# Substitutions in a nanobody designed against a DksA/TraR zinc finger protein

The target was a zinc finger DksA/TraR C4-type domain-containing protein from the Terrabacteria group.

Target sequence, possibly a single domain: MEATKISELRRALEQRQTEIQAEVDRMGDEIRSIGQDQGDEKGSLGNHFAEDGTNVTEAERLSTIGDDLREVLAQIEGAIGRLDDGTYGACQRCGKPINPERLEAFPYVAYDIDCQTILERENALRAGR

Starting nanobody, numbered sequentially along the chain: QVQLQESGGGLVQAGGSLRLSCAASGNVLLINAVGWYRQAPGKERELVASIPFLGGTNYADSVKGRFTISRDNAKNTVYLQMNSLKPEDTAVYYCAALSPLNIYADVWSDSALLYWGQGTQVTVSS

A model of the two together, with the target as the first chain:
């Protein structure tokens, strides 16, 4: 891969990383605000009743979205590392080139589609026992 | 949660132009790549243009040189500029988005997790 293209790809991944990290931080602050309202059992009773089931459901939804975004962050970090190592674009399980169309859609993936499927099946078998 | 809303369809004479818009709202960072599909009556839905997360745009052979897909990230909107329209381009046009976590399926395949708009009608009269 040309050095100019590596630099452009790295910059794009870092910019996306910054955007996602900022959103994760914002959502974390929002969840903590909800948790403080609910977790203040020692505080005034005035606001407890308004913060019951609705706040818990919203906090759970925000937490799920945040977990998804953190997973993307972890994959982006791995991809930047592979750019630094010179291994970007090779499947980290089998070593074969990852399909270019797949990398255009998901520039942070570490595995080709076949190996990704195998790893997912292996994880499901281990969890399912 | 992501919502996609298309606009810009309508009736146009052959040789004319239209610009479709796909506006995304909700958790827009859960959108990785966007594609435009079309479906004519009695035909299967087909991918006509896509703009991936990174890299270049892609087009079906039937629209190359006539259609241009572009993205305005500040507005969370993807456009499809359609020039030199033909009666064969008559269809309902849909935008669809790939989730950044849908790494277990072939890109743009039937099993891919896609967010879909409601569609916009494009009619090209001869």
């Amino acid at each position: 891969m040309e050095a100019t293209k590596i630099s452009e790809l790295r910059r794009a991944l870092e910019q996306r990383q910054t955007e996602i990290q900022a959103e994760v931080d914002r959502m974390g602050d929002e969840i903590r605000s909800i948790g403080q309202d609910q977790g203040d059992e020692k505080g005034s009773l005035g606001n407890h009743f308004a913060e019951d089931g609705t706040n818990v459901t919203e906090a759970e939804r925000l937490s799920t979205i945040g977990d998804d975004l953190r997973e993307v962050l972890a994959q982006i970090e791995g991809a930047i590392g592979r750019l630094d190592d010179g291994t970007y674009g090779a499947c980290q399980r089998c070593g074969k080139p990852i399909n270019p169309e797949r990398l255009e859609a998901f520039p942070y993936v570490a595995y080709d589609i076949d190996c990704q499927t195998i790893l997912e099946r292996e994880n499901a078998l281990r969890a399912g026992r | 949660q992501v919502q996609l809303q298309e606009s810009g369809g309508g009736l146009v004479q052959a040789g004319g132009s239209l610009r479709l818009s796909c506006a995304a709202s909700g958790n827009v960072l859960l959108i990785n790549a966007v594609g435009w599909y079309r479906q004519a009556p009695g035909k299967e839905r087909e991918l006509v243009a896509s703009i991936p997360f990174l890299g270049g745009t892609n087009y079906a052979d039937s629209v190359k040189g006539r259609f241009t897909i572009s993205r305005d990230n500040a507005k969370n909107t993807v456009y499809l500029q359609m020039n030199s329209l033909k009666p064969e381009d008559t269809a309902v046009y849909y935008c669809a988005a790939l989730s950044p976590l849908n790494i277990y399926a072939d890109v743009w395949s039937d099993s891919a997790l896609l967010y879909w708009g409601q569609g916009t009608q494009v009619t090209v009269s001869s």

Every structure and outcome here came from computational prediction, and none was measured in an assay.

## 1. Leu30Phe

Leu30Phe gave a better predicted binder and became the baseline. In CDR1, leucine had packed only against target Leu69, whereas phenylalanine also reached Ile65 and Asp68, probably because its broader ring covered more of that helix. Binder Asn32 gained a hydrogen bond to target Arg16, though binder Asn27 and Leu101 lost some packing.

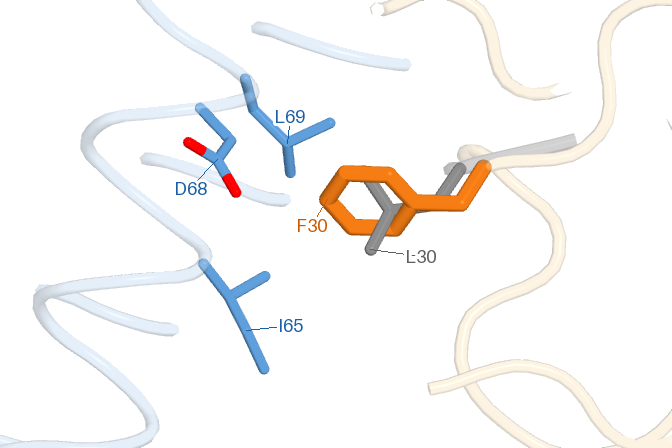
Leu30Phe with target Ile65, Asp68 and Leu69, showing the old side chain in gray, the new one in orange and target residues in blue. Here and below, any dashes link polar atoms that lie close in one sampled model; the text counts only contacts that most of the models share.

## 2. Phe53Leu + Ile103Thr

Phe53Leu + Ile103Thr was a poorer predicted binder and was dropped. Both positions kept their backbone hydrogen bonds, but Leu53 in CDR2 lost the ring's contacts with target Arg16 and Ala105, and Thr103 in CDR3 no longer reached target Gln116. Reduced packing by two smaller side chains may have been the cost, though neither was tested alone.

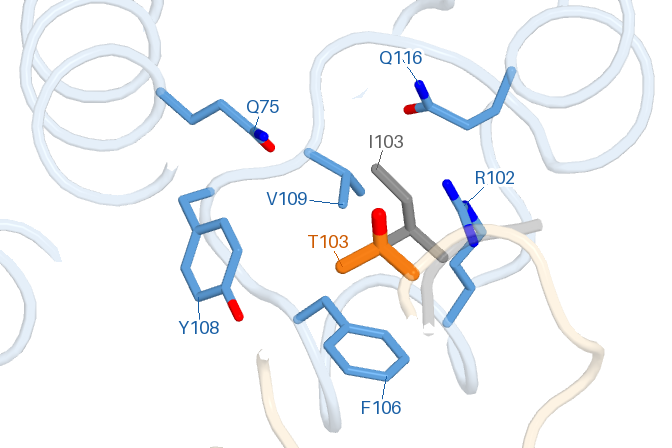
Ile103Thr with target Arg102, Phe106, Val109 and Gln116.

## 3. Val107Pro

Val107Pro left predicted binding about the same, so the baseline stood. This CDR3 position still lay against target Glu101 and Ala105 and exchanged Phe106 for Arg102, apparently an even trade.

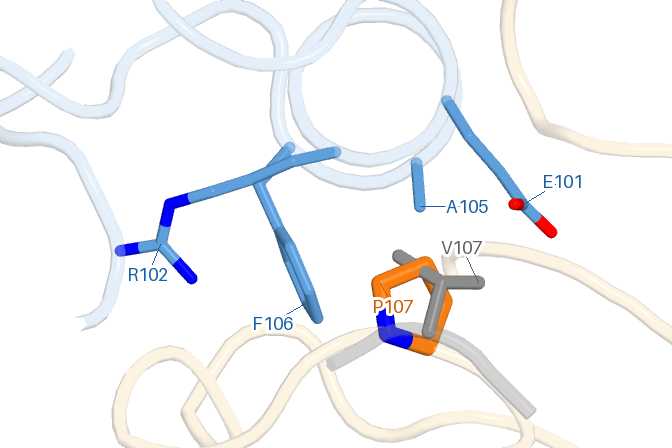
Val107Pro beside target Glu101, Arg102, Ala105 and Phe106.

## 4. Leu29Pro + Phe30Leu + Asn32Ser + Tyr104Ala

Leu29Pro + Phe30Leu + Asn32Ser + Tyr104Ala made a comparable predicted binder and was not kept. In CDR1, Pro29 lost target Glu19 and Ile20, Leu30 had no stable partner, and Ser32 made none of the asparagine's hydrogen bonds. In CDR3, Ala104 gave up target Glu120 but formed a backbone hydrogen bond to Thr117.

Gains elsewhere may have compensated: binder Ile31 settled against target Ile20 and Leu69, and the backbone of binder Gly26 bonded to target Arg61.

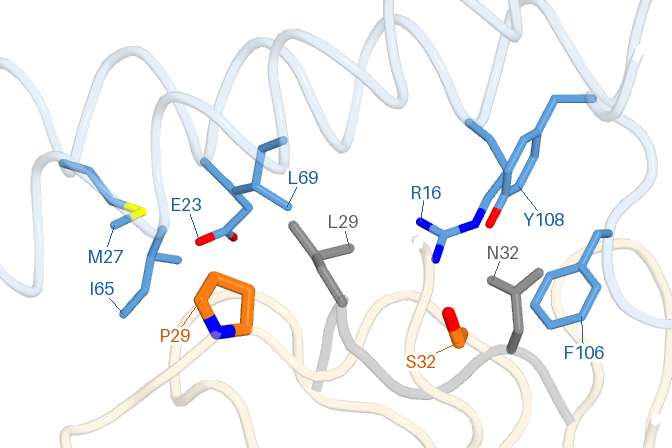
Leu29Pro and Asn32Ser with target Arg16, Glu23, Phe106 and Tyr108.

## 5. Phe30His + Gly56Leu + Pro100Met + Ile103Leu

A far poorer predicted binder resulted from Phe30His + Gly56Leu + Pro100Met + Ile103Leu, and it was discarded. The more polar His30 held target Leu69 but lost Ile65 and Asp68. Binder Leu56 only grazed target Glu104, and Leu103 kept the isoleucine's partners. Met100 added contacts with target Ile20 and Tyr108, yet removed a proline that may have braced CDR3. No single substitution could be blamed.

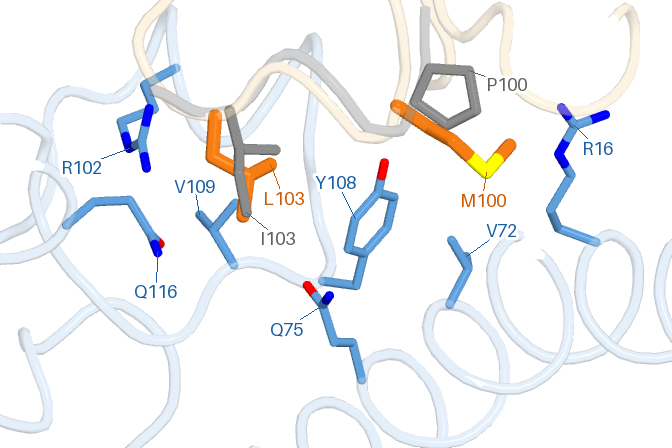
Ile103Leu and Pro100Met with target Val72, Arg102, Tyr108, Val109 and Gln116.

## 6. Pro52Ala + Ala105Gly

With Pro52Ala + Ala105Gly, the nanobody was a better predicted binder, and both substitutions entered the baseline. Their own contacts were unchanged: Ala52 rested against target Glu104, and Gly105 only brushed target Arg102 and Ile113.

Nearby, the backbone of binder Gly56 gained a hydrogen bond to target Glu104 and binder Val107 reached target Arg102, while binder Asn32 lost its bond to Arg16. Both substitutions allowed more backbone freedom, which may have helped the loops settle.

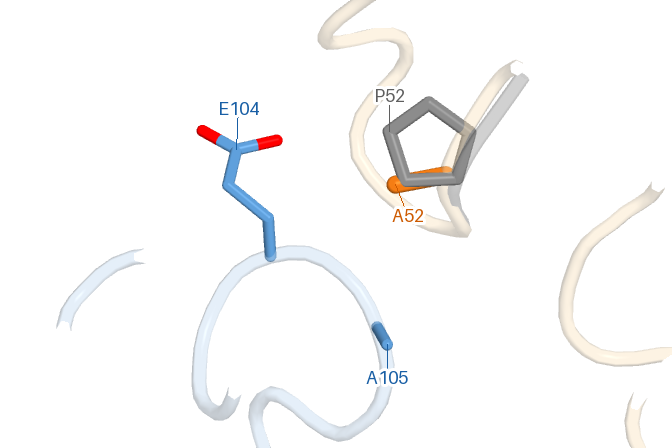
Pro52Ala next to target Glu104 and Ala105.

## 7. Phe53Arg

Phe53Arg produced a much poorer predicted binder and was rejected. Phenylalanine had packed against target Arg16, Ala105 and Pro107. Arginine kept only Arg16, placing two positive charges together, and binder positions 53 and 54 both lost their backbone hydrogen bonds to target Glu104. Repulsion plausibly pushed this stretch of CDR2 out of place.

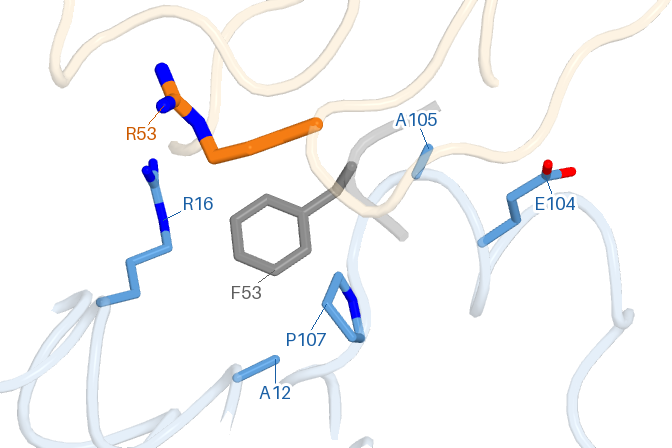
Phe53Arg with target Arg16, Glu104, Ala105 and Pro107.

## 8. Gly55Tyr + Ile103Met

The Gly55Tyr + Ile103Met variant was a poorer predicted binder, leaving the baseline in place. Tyr55 added bulk to CDR2 without finding a lasting partner, and Met103 exchanged target Gln116 for Gln75 and Tyr108. Binder Phe30, Phe53 and Leu101 all lost some packing, suggesting that the new side chains disturbed the wider fit.

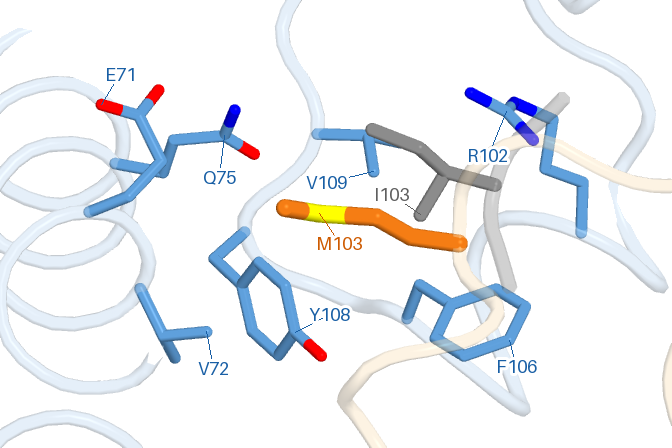
Ile103Met among target Gln75, Arg102, Phe106, Tyr108 and Val109.

## 9. Ala33Gly + Phe53Leu + Ile103Thr + Tyr104Asn

Ala33Gly + Phe53Leu + Ile103Thr + Tyr104Asn yielded a better predicted binder, and all four were carried forward. Tyr104 had lain against target Gln116 and Glu120. The compact, polar Asn104 hydrogen-bonded to Glu120 and, through its backbone, to target Thr117. Position 33 still had no stable contact, but the backbones of nearby Leu29 and Ile31 gained bonds to target Arg16.

Leu53 and Thr103 again lost target Arg16 and Gln116, respectively, although Leu53 now kept Ala105. That pair had been unfavorable in variant 2, so the accompanying substitutions or the newer baseline probably made the difference.

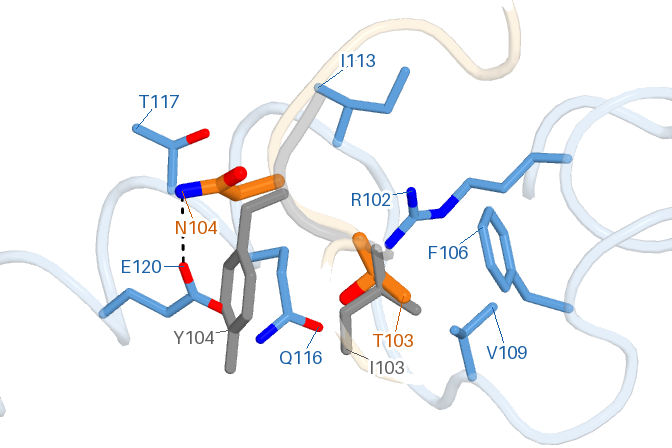
Ile103Thr and Tyr104Asn with target Phe106, Val109, Gln116, Thr117 and Glu120.

## 10. Asp106Pro + Ala112Ser

Predicted binding hardly moved with Asp106Pro + Ala112Ser, and the pair was not adopted. Both CDR3 positions were peripheral before and after: 106 skimmed target Ile113, and 112 had no regular partner. Binder Asn58 lost its hydrogen bond to target Glu101, and binder Val107 its contact with target Phe106, at no evident cost.

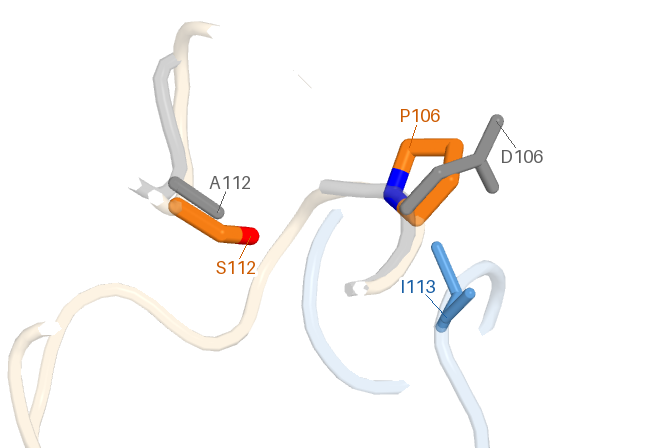
Asp106Pro and Ala112Ser with target Ile113.

## 11. Asp106Pro

Asp106Pro alone was a similar predicted binder to the baseline, which was retained. Proline, like aspartate, scarcely met target Ile113, so the negative charge seemed dispensable.

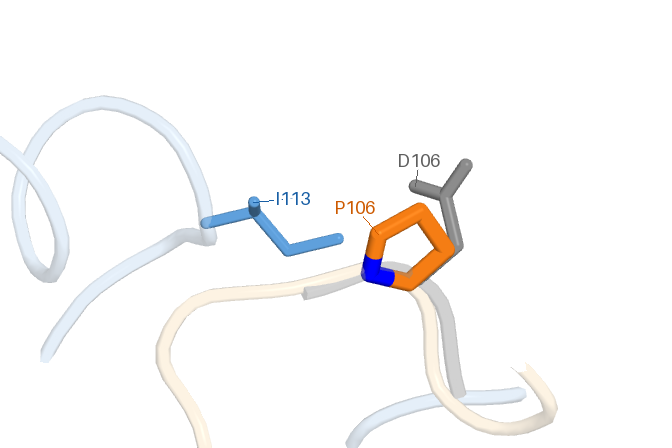
Asp106Pro near target Ile113.

## 12. Ala112Ser

Ala112Ser alone also made little difference to predicted binding and was left out. The added hydroxyl found no steady partner on the target, and binder Val107 again lost target Phe106 without an apparent penalty.

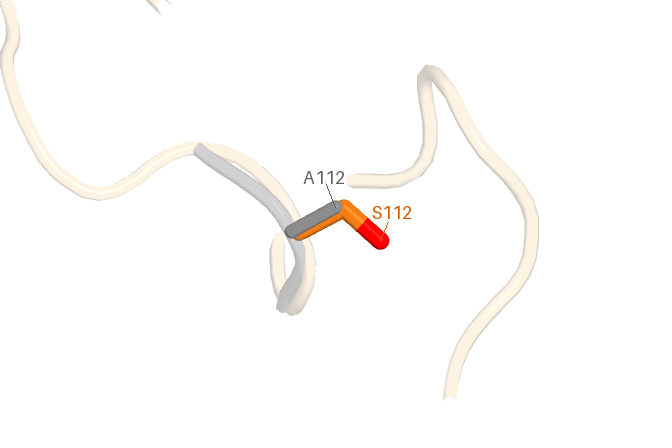
Ala112Ser, with no target residue close enough to draw.

## 13. Gly56Asp + Pro100Glu

Gly56Asp + Pro100Glu was a far poorer predicted binder and was set aside. Asp56 replaced glycine's backbone hydrogen bond to target Glu104 with a close approach of two negative charges, and binder Leu53 lost its backbone bond to the same residue. Glu100 bonded to target Tyr108 through its side chain instead of its backbone and brought a charge beside hydrophobic Val72. Either change could have hurt.

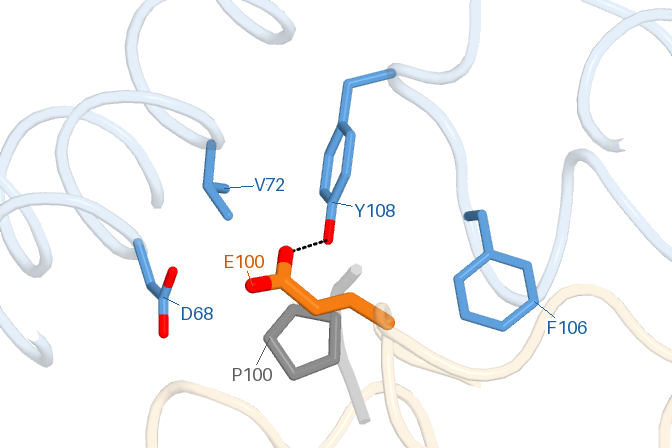
Pro100Glu with target Asp68, Val72, Phe106 and Tyr108.

## 14. Ser99Asn

Ser99Asn was neither a better nor a poorer predicted binder, so the baseline stayed. Both residues made only glancing contact with target Phe106 from CDR3, and no other contacts changed.

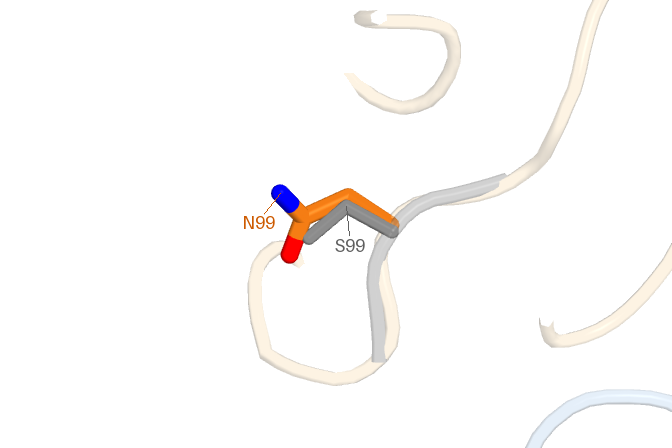
Ser99Asn, with no target residue near enough to be shown.

## 15. Asn32Leu

Asn32Leu made the nanobody a much poorer predicted binder and was not retained. Asparagine had hydrogen-bonded to target Tyr108 and the backbone of Ala105. Leucine packed against Phe106 and Tyr108 but could form neither bond, and binder Pro100 lost its own bond to Tyr108. Since serine had been tolerated within variant 4, the trouble was probably nonpolar bulk in a polar site as well as the missing bonds.

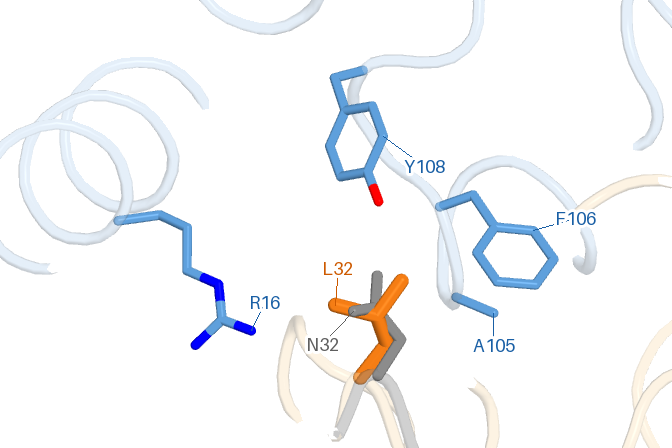
Asn32Leu with target Arg16, Ala105, Phe106 and Tyr108.

## 16. Asn32Trp + Pro100Val

Asn32Trp + Pro100Val gave a far poorer predicted binder and was dropped. Val100 preserved the proline's contacts, while Trp32 traded hydrogen bonds for packing against target Arg16, Ile76, Pro107 and Tyr108. Binder Ala52 and Leu53 lost target Ala105, and Leu53 also lost its backbone bond to Glu104. The large ring may have displaced CDR2, although valine could have contributed.

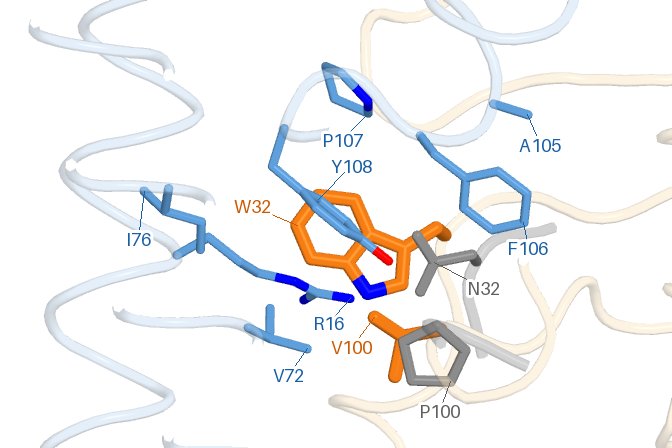
Asn32Trp and Pro100Val with target Arg16, Val72, Ile76, Pro107 and Tyr108.

## 17. Leu98Trp

Leu98Trp was a much poorer predicted binder, and the baseline held. Leucine in CDR3 had packed against target Phe106, whereas tryptophan made no persistent contact, presumably because it was too large for that space. Binder Asn58 also lost its bond to target Glu101, but the same loss had been tolerated in variant 10.

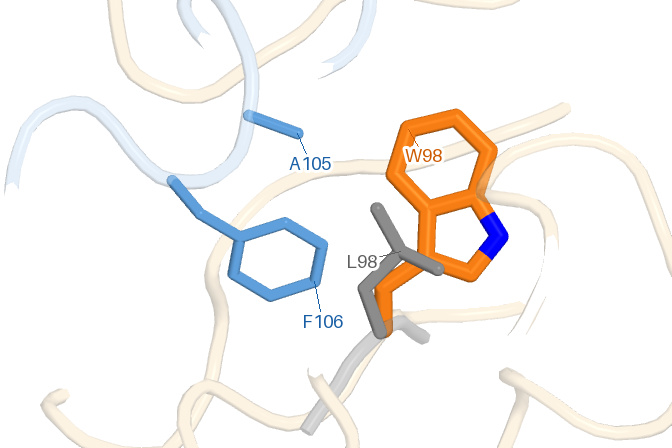
Leu98Trp with target Ala105 and Phe106.

## 18. Leu29Glu + Gly55Ile

Leu29Glu + Gly55Ile came out as a far poorer predicted binder and was not kept. Glu29 gained a salt bridge to target Arg26, but lost packing against Glu19 and Ile20 and sat close to the like-charged Glu23. Ile55 pressed against target Glu104, while binder Gly56 and Ile31 lost their backbone bonds to target Glu104 and Arg16, respectively. Repulsion in CDR1, crowding in CDR2 or both may have outweighed the salt bridge.

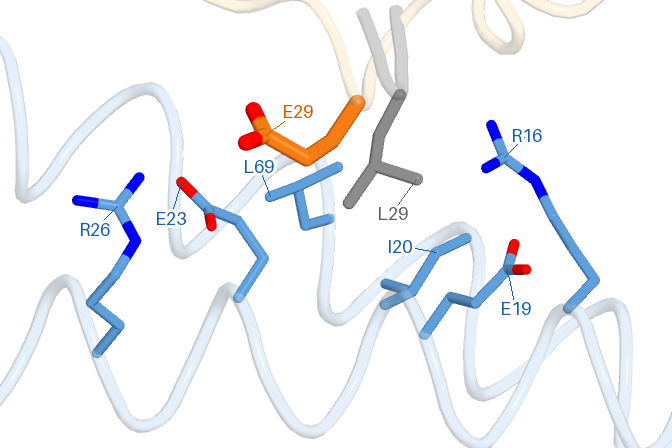
Leu29Glu with target Arg16, Glu19, Ile20, Glu23 and Arg26.

## The final design and what the predictions favored

Variant 9 was the best design overall and a far better predicted binder than the starting nanobody. It carried Leu30Phe + Ala33Gly + Pro52Ala + Phe53Leu + Ile103Thr + Tyr104Asn + Ala105Gly.

Final sequence: QVQLQESGGGLVQAGGSLRLSCAASGNVLFINGVGWYRQAPGKERELVASIALLGGTNYADSVKGRFTISRDNAKNTVYLQMNSLKPEDTAVYYCAALSPLNTNGDVWSDSALLYWGQGTQVTVSS

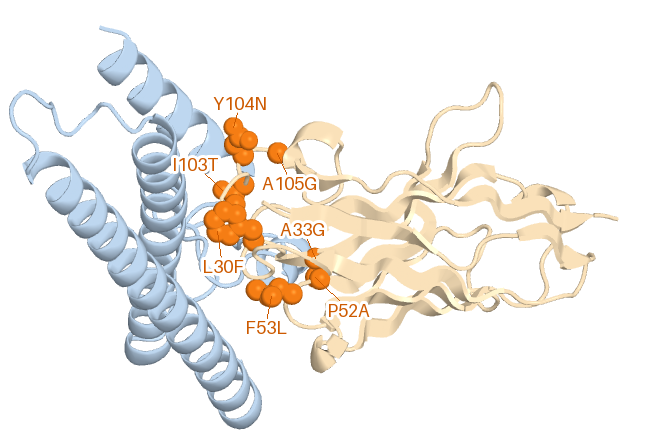
The whole final complex, with the target in pale blue, the binder in pale orange and side chains that differ from the start as orange spheres.

In CDR1, the predictions favored phenylalanine at 30 against target Ile65, Asp68 and Leu69, the only gain traced to a single substitution. They also favored a small polar residue at 32, where asparagine bonded to target Ala105 and Tyr108. Binder Leu29 supplied packing and, with Ile31, backbone bonds to target Arg16.

In CDR2, the favored arrangement held target Glu104 through the backbones of binder residues 53, 54 and 56. It went with a hydrophobic phenylalanine or leucine at 53, alanine at 52 and glycines at 55 and 56.

In CDR3, the preferred design placed Leu98 against target Phe106, Pro100 and Leu101 against target Val72, Thr103 against target Phe106 and Val109, and polar Asn104 by target Thr117 and Glu120. Binder positions 99, 106, 107 and 112 tolerated the substitutions tried without benefit.

The predictions argued most directly against arginine at binder position 53, nonpolar bulk at 32 and tryptophan at 98. Acidic residues facing target Glu23 or Glu104, and every replacement of binder Gly55, Gly56 or Pro100, also accompanied poorer predicted binding, though these were tested only in combinations.